Scientist: The target is a bacterial DUF5615 domain-containing protein, with this sequence: MKILLDTCINARVRTDLQTAGYDVVWSGDWPKDPGDEEILATAYRESRILVTLDKDFGELAILRGNPHCGILRLVNLSTKEQSIVCLRVLQLYGDELFSGAIVTAELDRVRIRPPENRA

The starting nanobody is: EVQLVESGGRLVRTGGSLRLSCAASGLTLRDYFVSWFRQAPGKEREVVADIMPGSGATWHADFVKGRFTISRDNAKNTVYLQMNSLKPEDTAVYYCARIERGELELIFHWGQGTQVTVSS

The predicted pose of the binder on its target:
Amino acid sequence: MKILLDTCINARVRTDLQTAGYDVVWSGDWPKDPGDEEILATAYRESRILVTLDKDFGELAILRGNPHCGILRLVNLSTKEQSIVCLRVLQLYGDELFSGAIVTAELDRVRIRPPENRA
Amino acid sequence: EVQLVESGGRLVRTGGSLRLSCAASGLTLRDYFVSWFRQAPGKEREVVADIMPGSGATWHADFVKGRFTISRDNAKNTVYLQMNSLKPEDTAVYYCARIERGELELIFHWGQGTQVTVSS
């Protein structure tokens, strides 16, 4: 399963997801920050679930209709908590995310916006 | 019907050790994420450790730094939290939770909690 981590995601999340066997790209490794639209477009082109702290990616997807392969937004988490929440959600809801679901996750709460049924 | 029962919480001195147990009936814990959480008075609940389904890969919060170890005994259908080098700051109610996916949300199944008190 392929993941793109937004720049604001703690670098430890990259290591923990790689150890769990995910194919991870972190936009913090890029020479320049290309902005939210280009990060989301890159995730779509490379078929990666996007992990972020920022609500703006959900707004791009929902309000502007930008294509994506799933968005996981982490909310109200310490940097220490980001890894375990990512691991749980990816293991339990990875297929839904890859199909275009948008998931908002807190330490003990997850909400899922299902993929739009696009014919 | 599924029940999680925590046990083993008690009063211990600083520097002591304690093992908490989370036993289940009605399901096989190996099939689920099982987490230990804790909540001190006036504080938010925080995750302490997690054990993954199947393989039993573990995760521990940084604040327990090799002092606590989560484990699972599949034959006893029990998840443990071994707590060493206890500090007064570890005083809390400790909960185990089994985590199940729902259709549009995660479902946490909590035990009743077990009190750990660490005296100076």

Colleague: The structures and outcomes here are computed predictions rather than measurements, so real binding may differ.

Scientist: Numbering each chain sequentially, the first step is Phe108Gln, in the binder's CDR3. What happens?

Colleague: It is predicted to bind worse, so the starting design remains the template, the best design so far. Phe108 rests against the target's Asp108, and glutamine may be a poor substitute for that broad ring. The variant has no reliable pose from which to read new contacts.

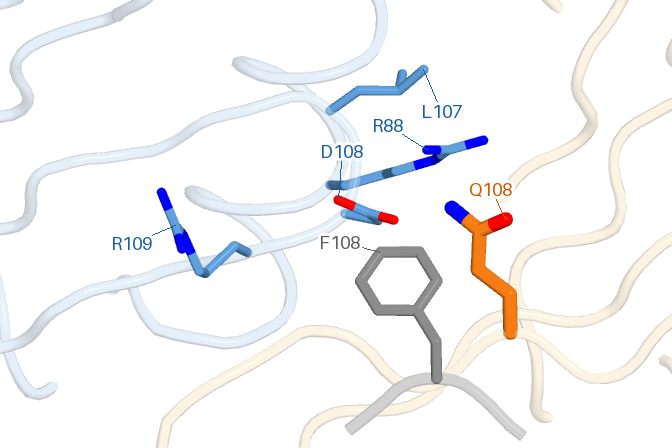
Phe108Gln near the target's Asp108, with the old side chain gray, the new one orange and target residues blue. The close-ups each come from a single predicted structure, whose polar contacts are dashed; the discussion ignores those that don't recur across predictions.

Scientist: What about Phe33His in CDR1 with Pro53Thr in CDR2?

Colleague: The pair is predicted to be strongly deleterious. Phe33 lies against the target's Arg88, Gln91 and Leu92, while Pro53 only grazes Gln91. The variant cannot be placed with confidence. A smaller, more polar ring or a looser loop could be responsible.

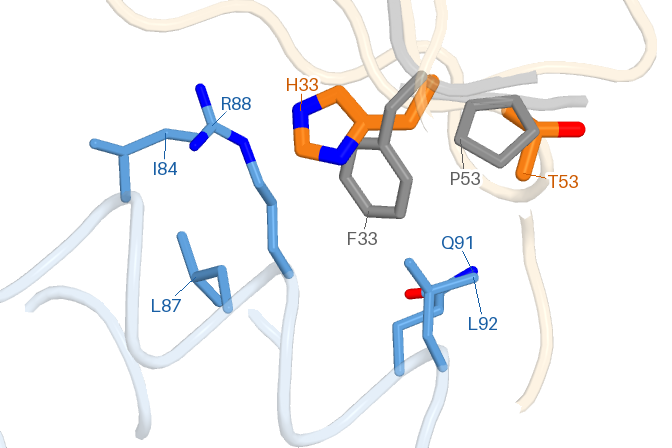
Phe33His and Pro53Thr overlaid on the template's pose, near the target's Arg88, Gln91 and Leu92.

Scientist: And Arg101Asn, in CDR3?

Colleague: By the model, that variant is far less likely to bind. Arg101 hydrogen-bonds to the backbone of the target's Leu92, leans on Tyr93 and forms a salt bridge with Glu96. Asparagine is short and uncharged, so it probably cannot do all three, though its placement is uncertain.

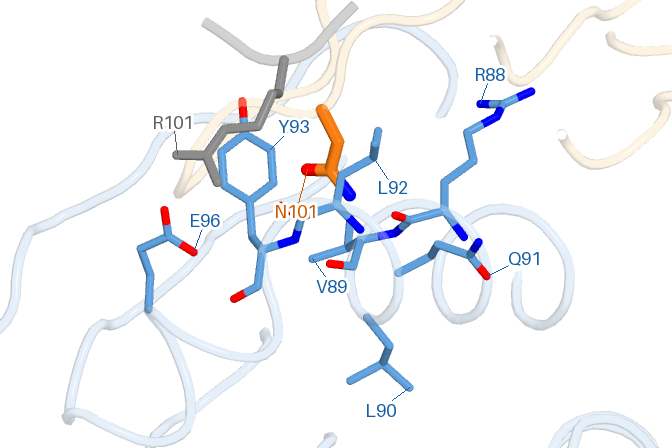
Arg101Asn overlaid on the template's pose, beside the target's Leu92, Tyr93 and Glu96.

Scientist: How does Phe33Tyr fare?

Colleague: It is predicted to bind more tightly and becomes the template. Tyrosine keeps the ring against the target's Arg88, Gln91 and Leu92. Elsewhere, the binder's Met52 gains contact with Gln91, and its Leu106 with Leu92. The hydroxyl shows no hydrogen bond to the target, so the benefit may come from a closer overall fit.

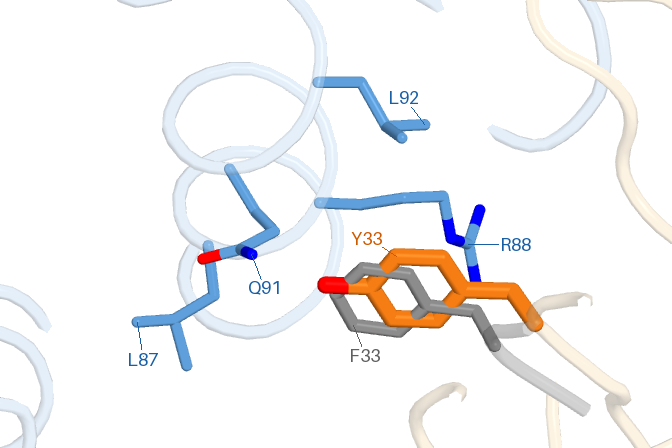
Phe33Tyr with the target's Arg88, Gln91 and Leu92.

Scientist: The next step combines Trp59Met in CDR2 with Arg101Lys.

Colleague: Together they are predicted to be beneficial, and both enter the template. Where tryptophan touched the target's Ile84, flexible methionine also reaches Asp16 and Leu87. Lysine preserves arginine's interactions and adds packing against the target's Leu92. The binder's Val47 and Leu106 pick up the target's Glu81 and Arg88, respectively, while its Ser35 loses a hydrogen bond to Arg88. Neither mutation can be credited alone.

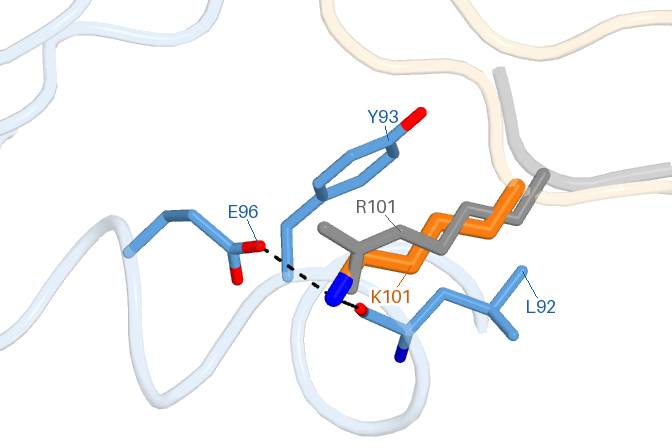
Arg101Lys with the target's Leu92, Tyr93 and Glu96.

Scientist: What comes of Tyr33Asp together with Leu104Trp in CDR3?

Colleague: Predicted binding is weaker, so neither is kept. Asp33 forms a salt bridge with the target's Arg88 but gives up the ring's packing. Trp104 retains the backbone hydrogen bond to the target's Ile112 and the contact with Pro114, and adds packing on Ile112. The binder's Ser35 also regains its hydrogen bond. Losing the ring may outweigh these gains, although tryptophan could carry its own cost.

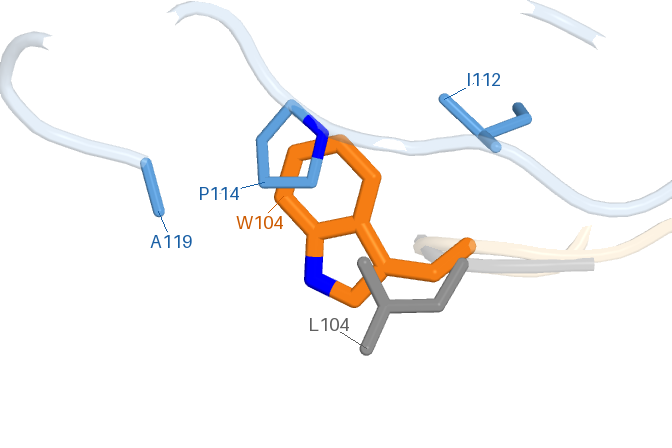
Leu104Trp with the target's Ile112, Pro114 and Ala119.

Scientist: And Ser35Lys, in CDR1?

Colleague: That is predicted to be highly deleterious. Ser35 sits at the very edge of the target's Arg88. No dependable pose emerges with lysine, but a long, positive side chain could crowd and repel that arginine.

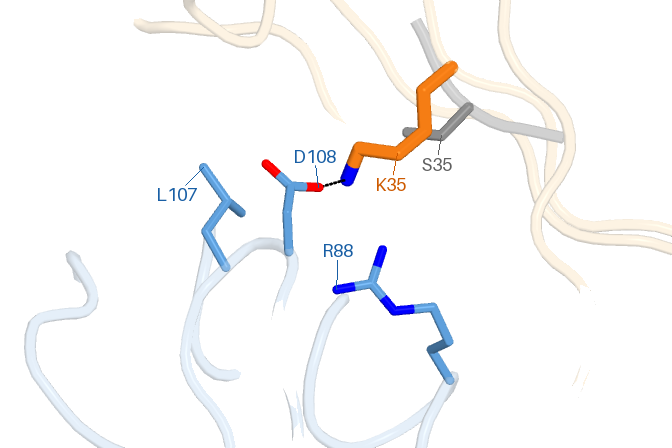
Ser35Lys near the target's Arg88, Leu107 and Asp108.

Scientist: What does Leu104Val do?

Colleague: It is predicted to be neutral, and the template keeps leucine. Valine also touches the target's Pro114 and holds the hydrogen bond to Ile112, although the binder's Leu106 slips away from the target's Arg88. That bond joins two backbones, which may be why a smaller side chain serves about equally well.

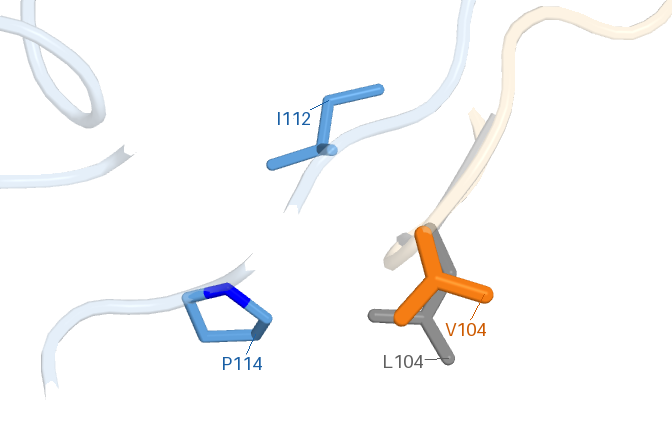
Leu104Val with the target's Ile112 and Pro114.

Scientist: How about Ser35Glu, paired with Asp50Asn in CDR2?

Colleague: This variant is predicted to bind worse than the template. Asn50 still touches the target's Ile84 but loses aspartate's salt bridge to Arg88, which Glu35 takes over. Amid other shifts, the binder's Arg45 loses its salt bridge to the target's Asp108, and Leu104 loses its backbone bond to the target's Ile112. Moving the charge seems to unsettle distant parts of the interface.

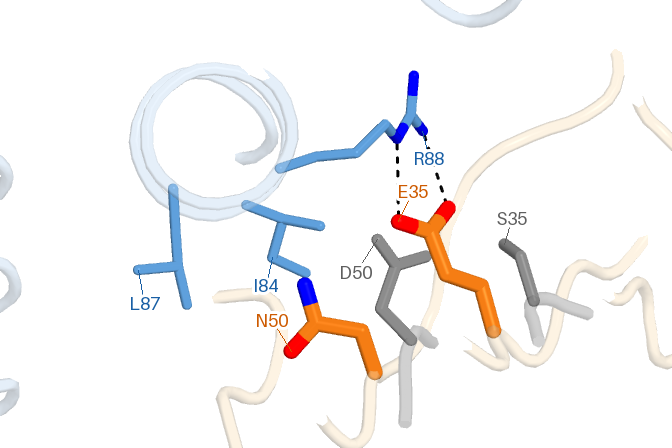
Asp50Asn and Ser35Glu with the target's Ile84, Leu87 and Arg88.

Scientist: What is the prediction for Gly102Phe, in CDR3?

Colleague: It is predicted to bind much more weakly. The backbone of Gly102 hydrogen-bonds to the target's Tyr93, whereas phenylalanine finds no lasting contact. The binder's Leu106 also loses its backbone bond to the target's Val110, and its Lys65 approaches the target's like-charged Arg12. Glycine may permit a loop shape that phenylalanine cannot adopt.

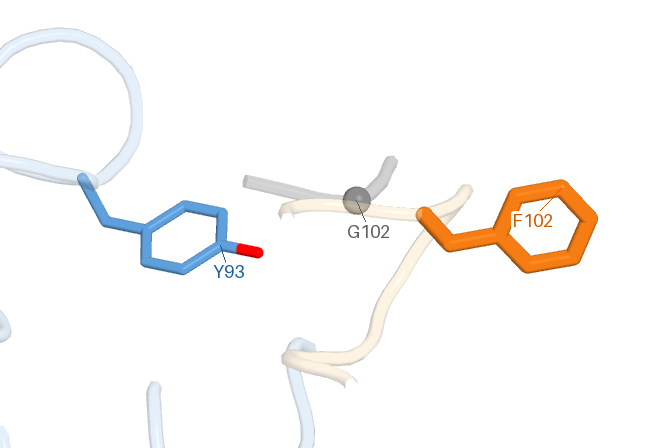
Gly102Phe beside the target's Tyr93.

Scientist: Suppose Asp50Asn comes with Leu106Ile, in CDR3.

Colleague: The model makes binding far less likely, and leaves the pose unresolved. In the template, Leu106 nestles among the target's Arg88, Leu92, Tyr93 and Val110. Isoleucine branches closer to the backbone and may fit poorly there, while Asn50 removes a charge facing Arg88, this time with no replacement. Either could contribute.

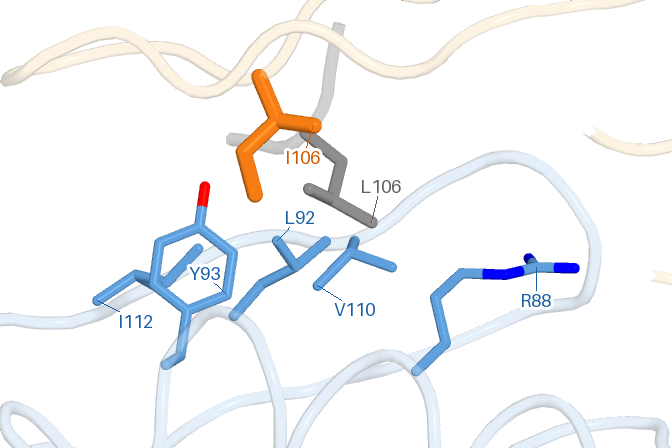
Leu106Ile overlaid on the template's pose, among the target's Arg88, Leu92, Tyr93 and Val110.

Scientist: And Asp50Trp with Ile99Trp, in CDR3?

Colleague: Those are predicted to be severely deleterious. Asp50 pairs with the target's Arg88, and Ile99 presses against the same residue. Two bulky rings would remove the charge pairing and might overfill the space, but there is no trustworthy pose to confirm that.

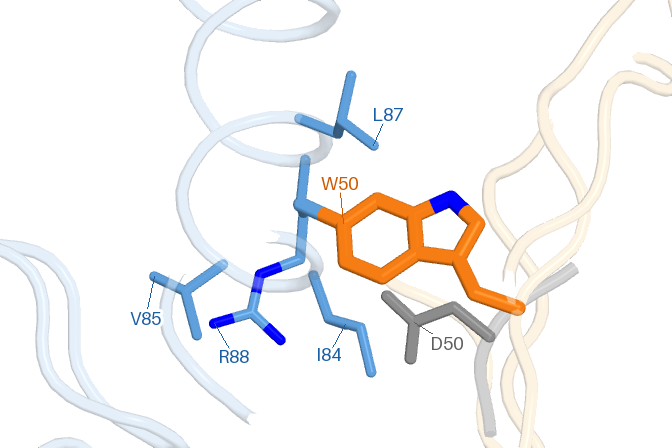
Asp50Trp near the target's Ile84, Leu87 and Arg88.

Scientist: What does Asp50Leu do alone?

Colleague: Much weaker binding is predicted, with no settled placement. Leucine might suit the target's hydrophobic Ile84, but it cannot form a salt bridge with Arg88. As a single mutation, it points to the importance of the aspartate itself.

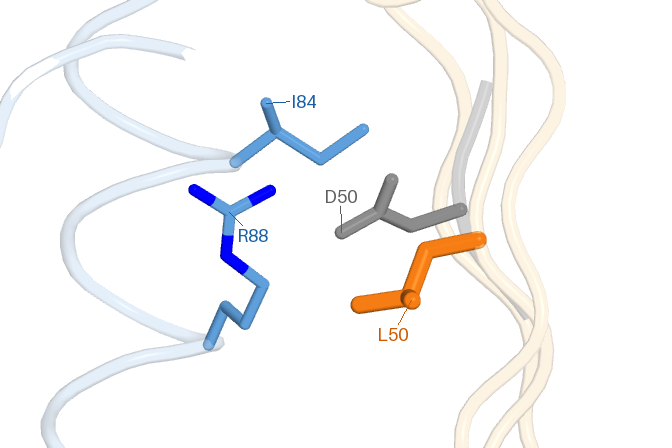
Asp50Leu with the target's Ile84 and Arg88.

Scientist: And Asp50Trp alone?

Colleague: It too is predicted to bind far worse. Tryptophan still touches the target's Ile84, but the salt bridge to Arg88 is gone. So are the binder's Arg45 salt bridge and Leu106 backbone bond. Packing apparently cannot replace the negative charge here, and the template retains Asp50.

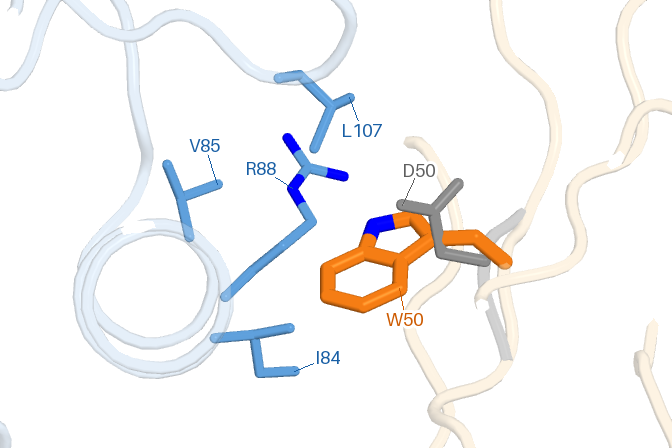
Asp50Trp, with the template overlaid on the variant's pose, near the target's Ile84, Arg88 and Leu107.

Scientist: How does Ser35Pro turn out?

Colleague: It is predicted to be beneficial and joins the template. Like serine, proline only brushes the target's Arg88. The binder's Val47 gains a backbone hydrogen bond to the target's Glu81, while its Leu106 loses contact with Arg88. The local contacts do not explain the gain, though proline may hold the backbone in a favorable shape.

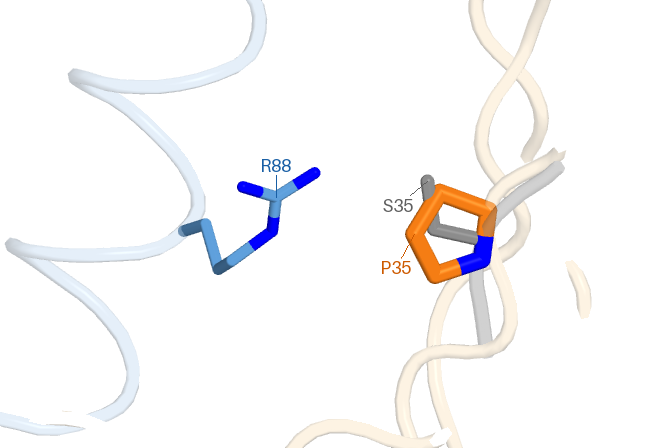
Ser35Pro beside the target's Arg88.

Scientist: What about Met59Trp with Leu104Tyr?

Colleague: By the model, this variant is much less likely to bind. In the current template, Met59 spreads across the target's Lys80, Ser83, Ile84 and Leu87, and Leu104 meets the target's Pro114. Rigid rings may fit these surfaces less well, but the new pose is uncertain and the two effects cannot be separated.

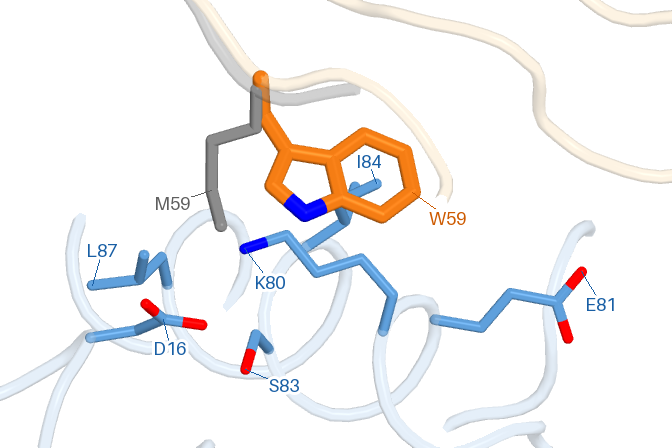
Met59Trp overlaid on the template's pose, near the target's Lys80, Ser83, Ile84 and Leu87.

Scientist: And Glu105Val with Leu106Phe, both in CDR3?

Colleague: The combination is predicted to be strongly deleterious. The backbone of Glu105 bonds to the target's Tyr93, and that of Leu106 to the target's Val110, with the leucine side chain against Leu92, Tyr93 and Val110. The new contacts are unclear, but a branched valine or a larger ring could distort this stretch.

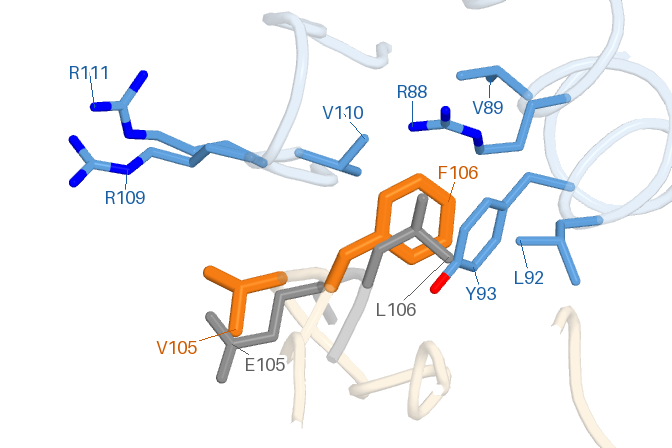
Leu106Phe and Glu105Val with the target's Leu92, Tyr93 and Val110.

Scientist: What happens with Met52Ser, in CDR2?

Colleague: It is predicted to bind far more weakly, so methionine stays. Met52 has no persistent target contact in this template, and the variant has no reliable pose, so contacts do not account for the result. Methionine might support the binder's own loop.

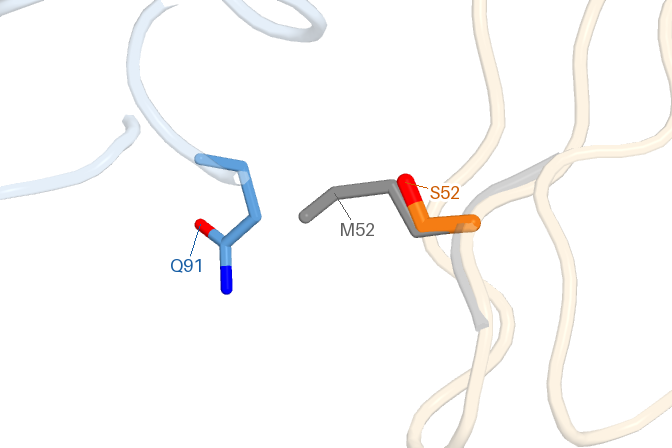
Met52Ser overlaid on the template's pose, near the target's Gln91.

Scientist: Which design ranks highest overall?

Colleague: The template carrying Phe33Tyr, Ser35Pro, Trp59Met and Arg101Lys is predicted to bind far better than the start, with a confidently modelled interface. Its sequence is: EVQLVESGGRLVRTGGSLRLSCAASGLTLRDYYVPWFRQAPGKEREVVADIMPGSGATMHADFVKGRFTISRDNAKNTVYLQMNSLKPEDTAVYYCARIEKGELELIFHWGQGTQVTVSS

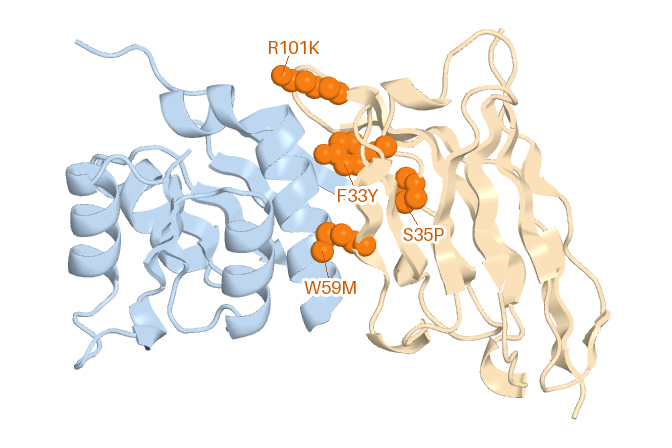
The whole final complex, with the target pale blue, the binder pale orange and side chains that differ from the start as orange spheres.

Scientist: So what does this target want from a binder?

Colleague: The predictions favor surrounding the target's Arg88 with a negative charge at binder position 50, an aromatic ring at 33, preferably tyrosine, and the hydrophobic Ile99. Proline is the best residue tried at neighboring position 35. They also favor a long, positive side chain at 101 to reach the target's Glu96, and, at least alongside Lys101, a flexible methionine at 59 over the helix bearing the target's Ile84.

In CDR3, the favored design keeps backbone hydrogen bonds from Gly102 and Glu105 to the target's Tyr93, from Leu104 to its Ile112, and from Leu106 to its Val110. Leucine or valine serves at 104, and phenylalanine is preferred over glutamine at 108. The framework contributes too, with Phe37 and Val47 against the target's Leu107, and Arg45 and Asp62 pairing with its Asp108 and Arg12.

The predictions argue against removing the binder's charge at 50 or 101, placing lysine at 35, putting a bulky ring at 102, or trimming Met52 to serine, even though that methionine makes no steady contact with the target.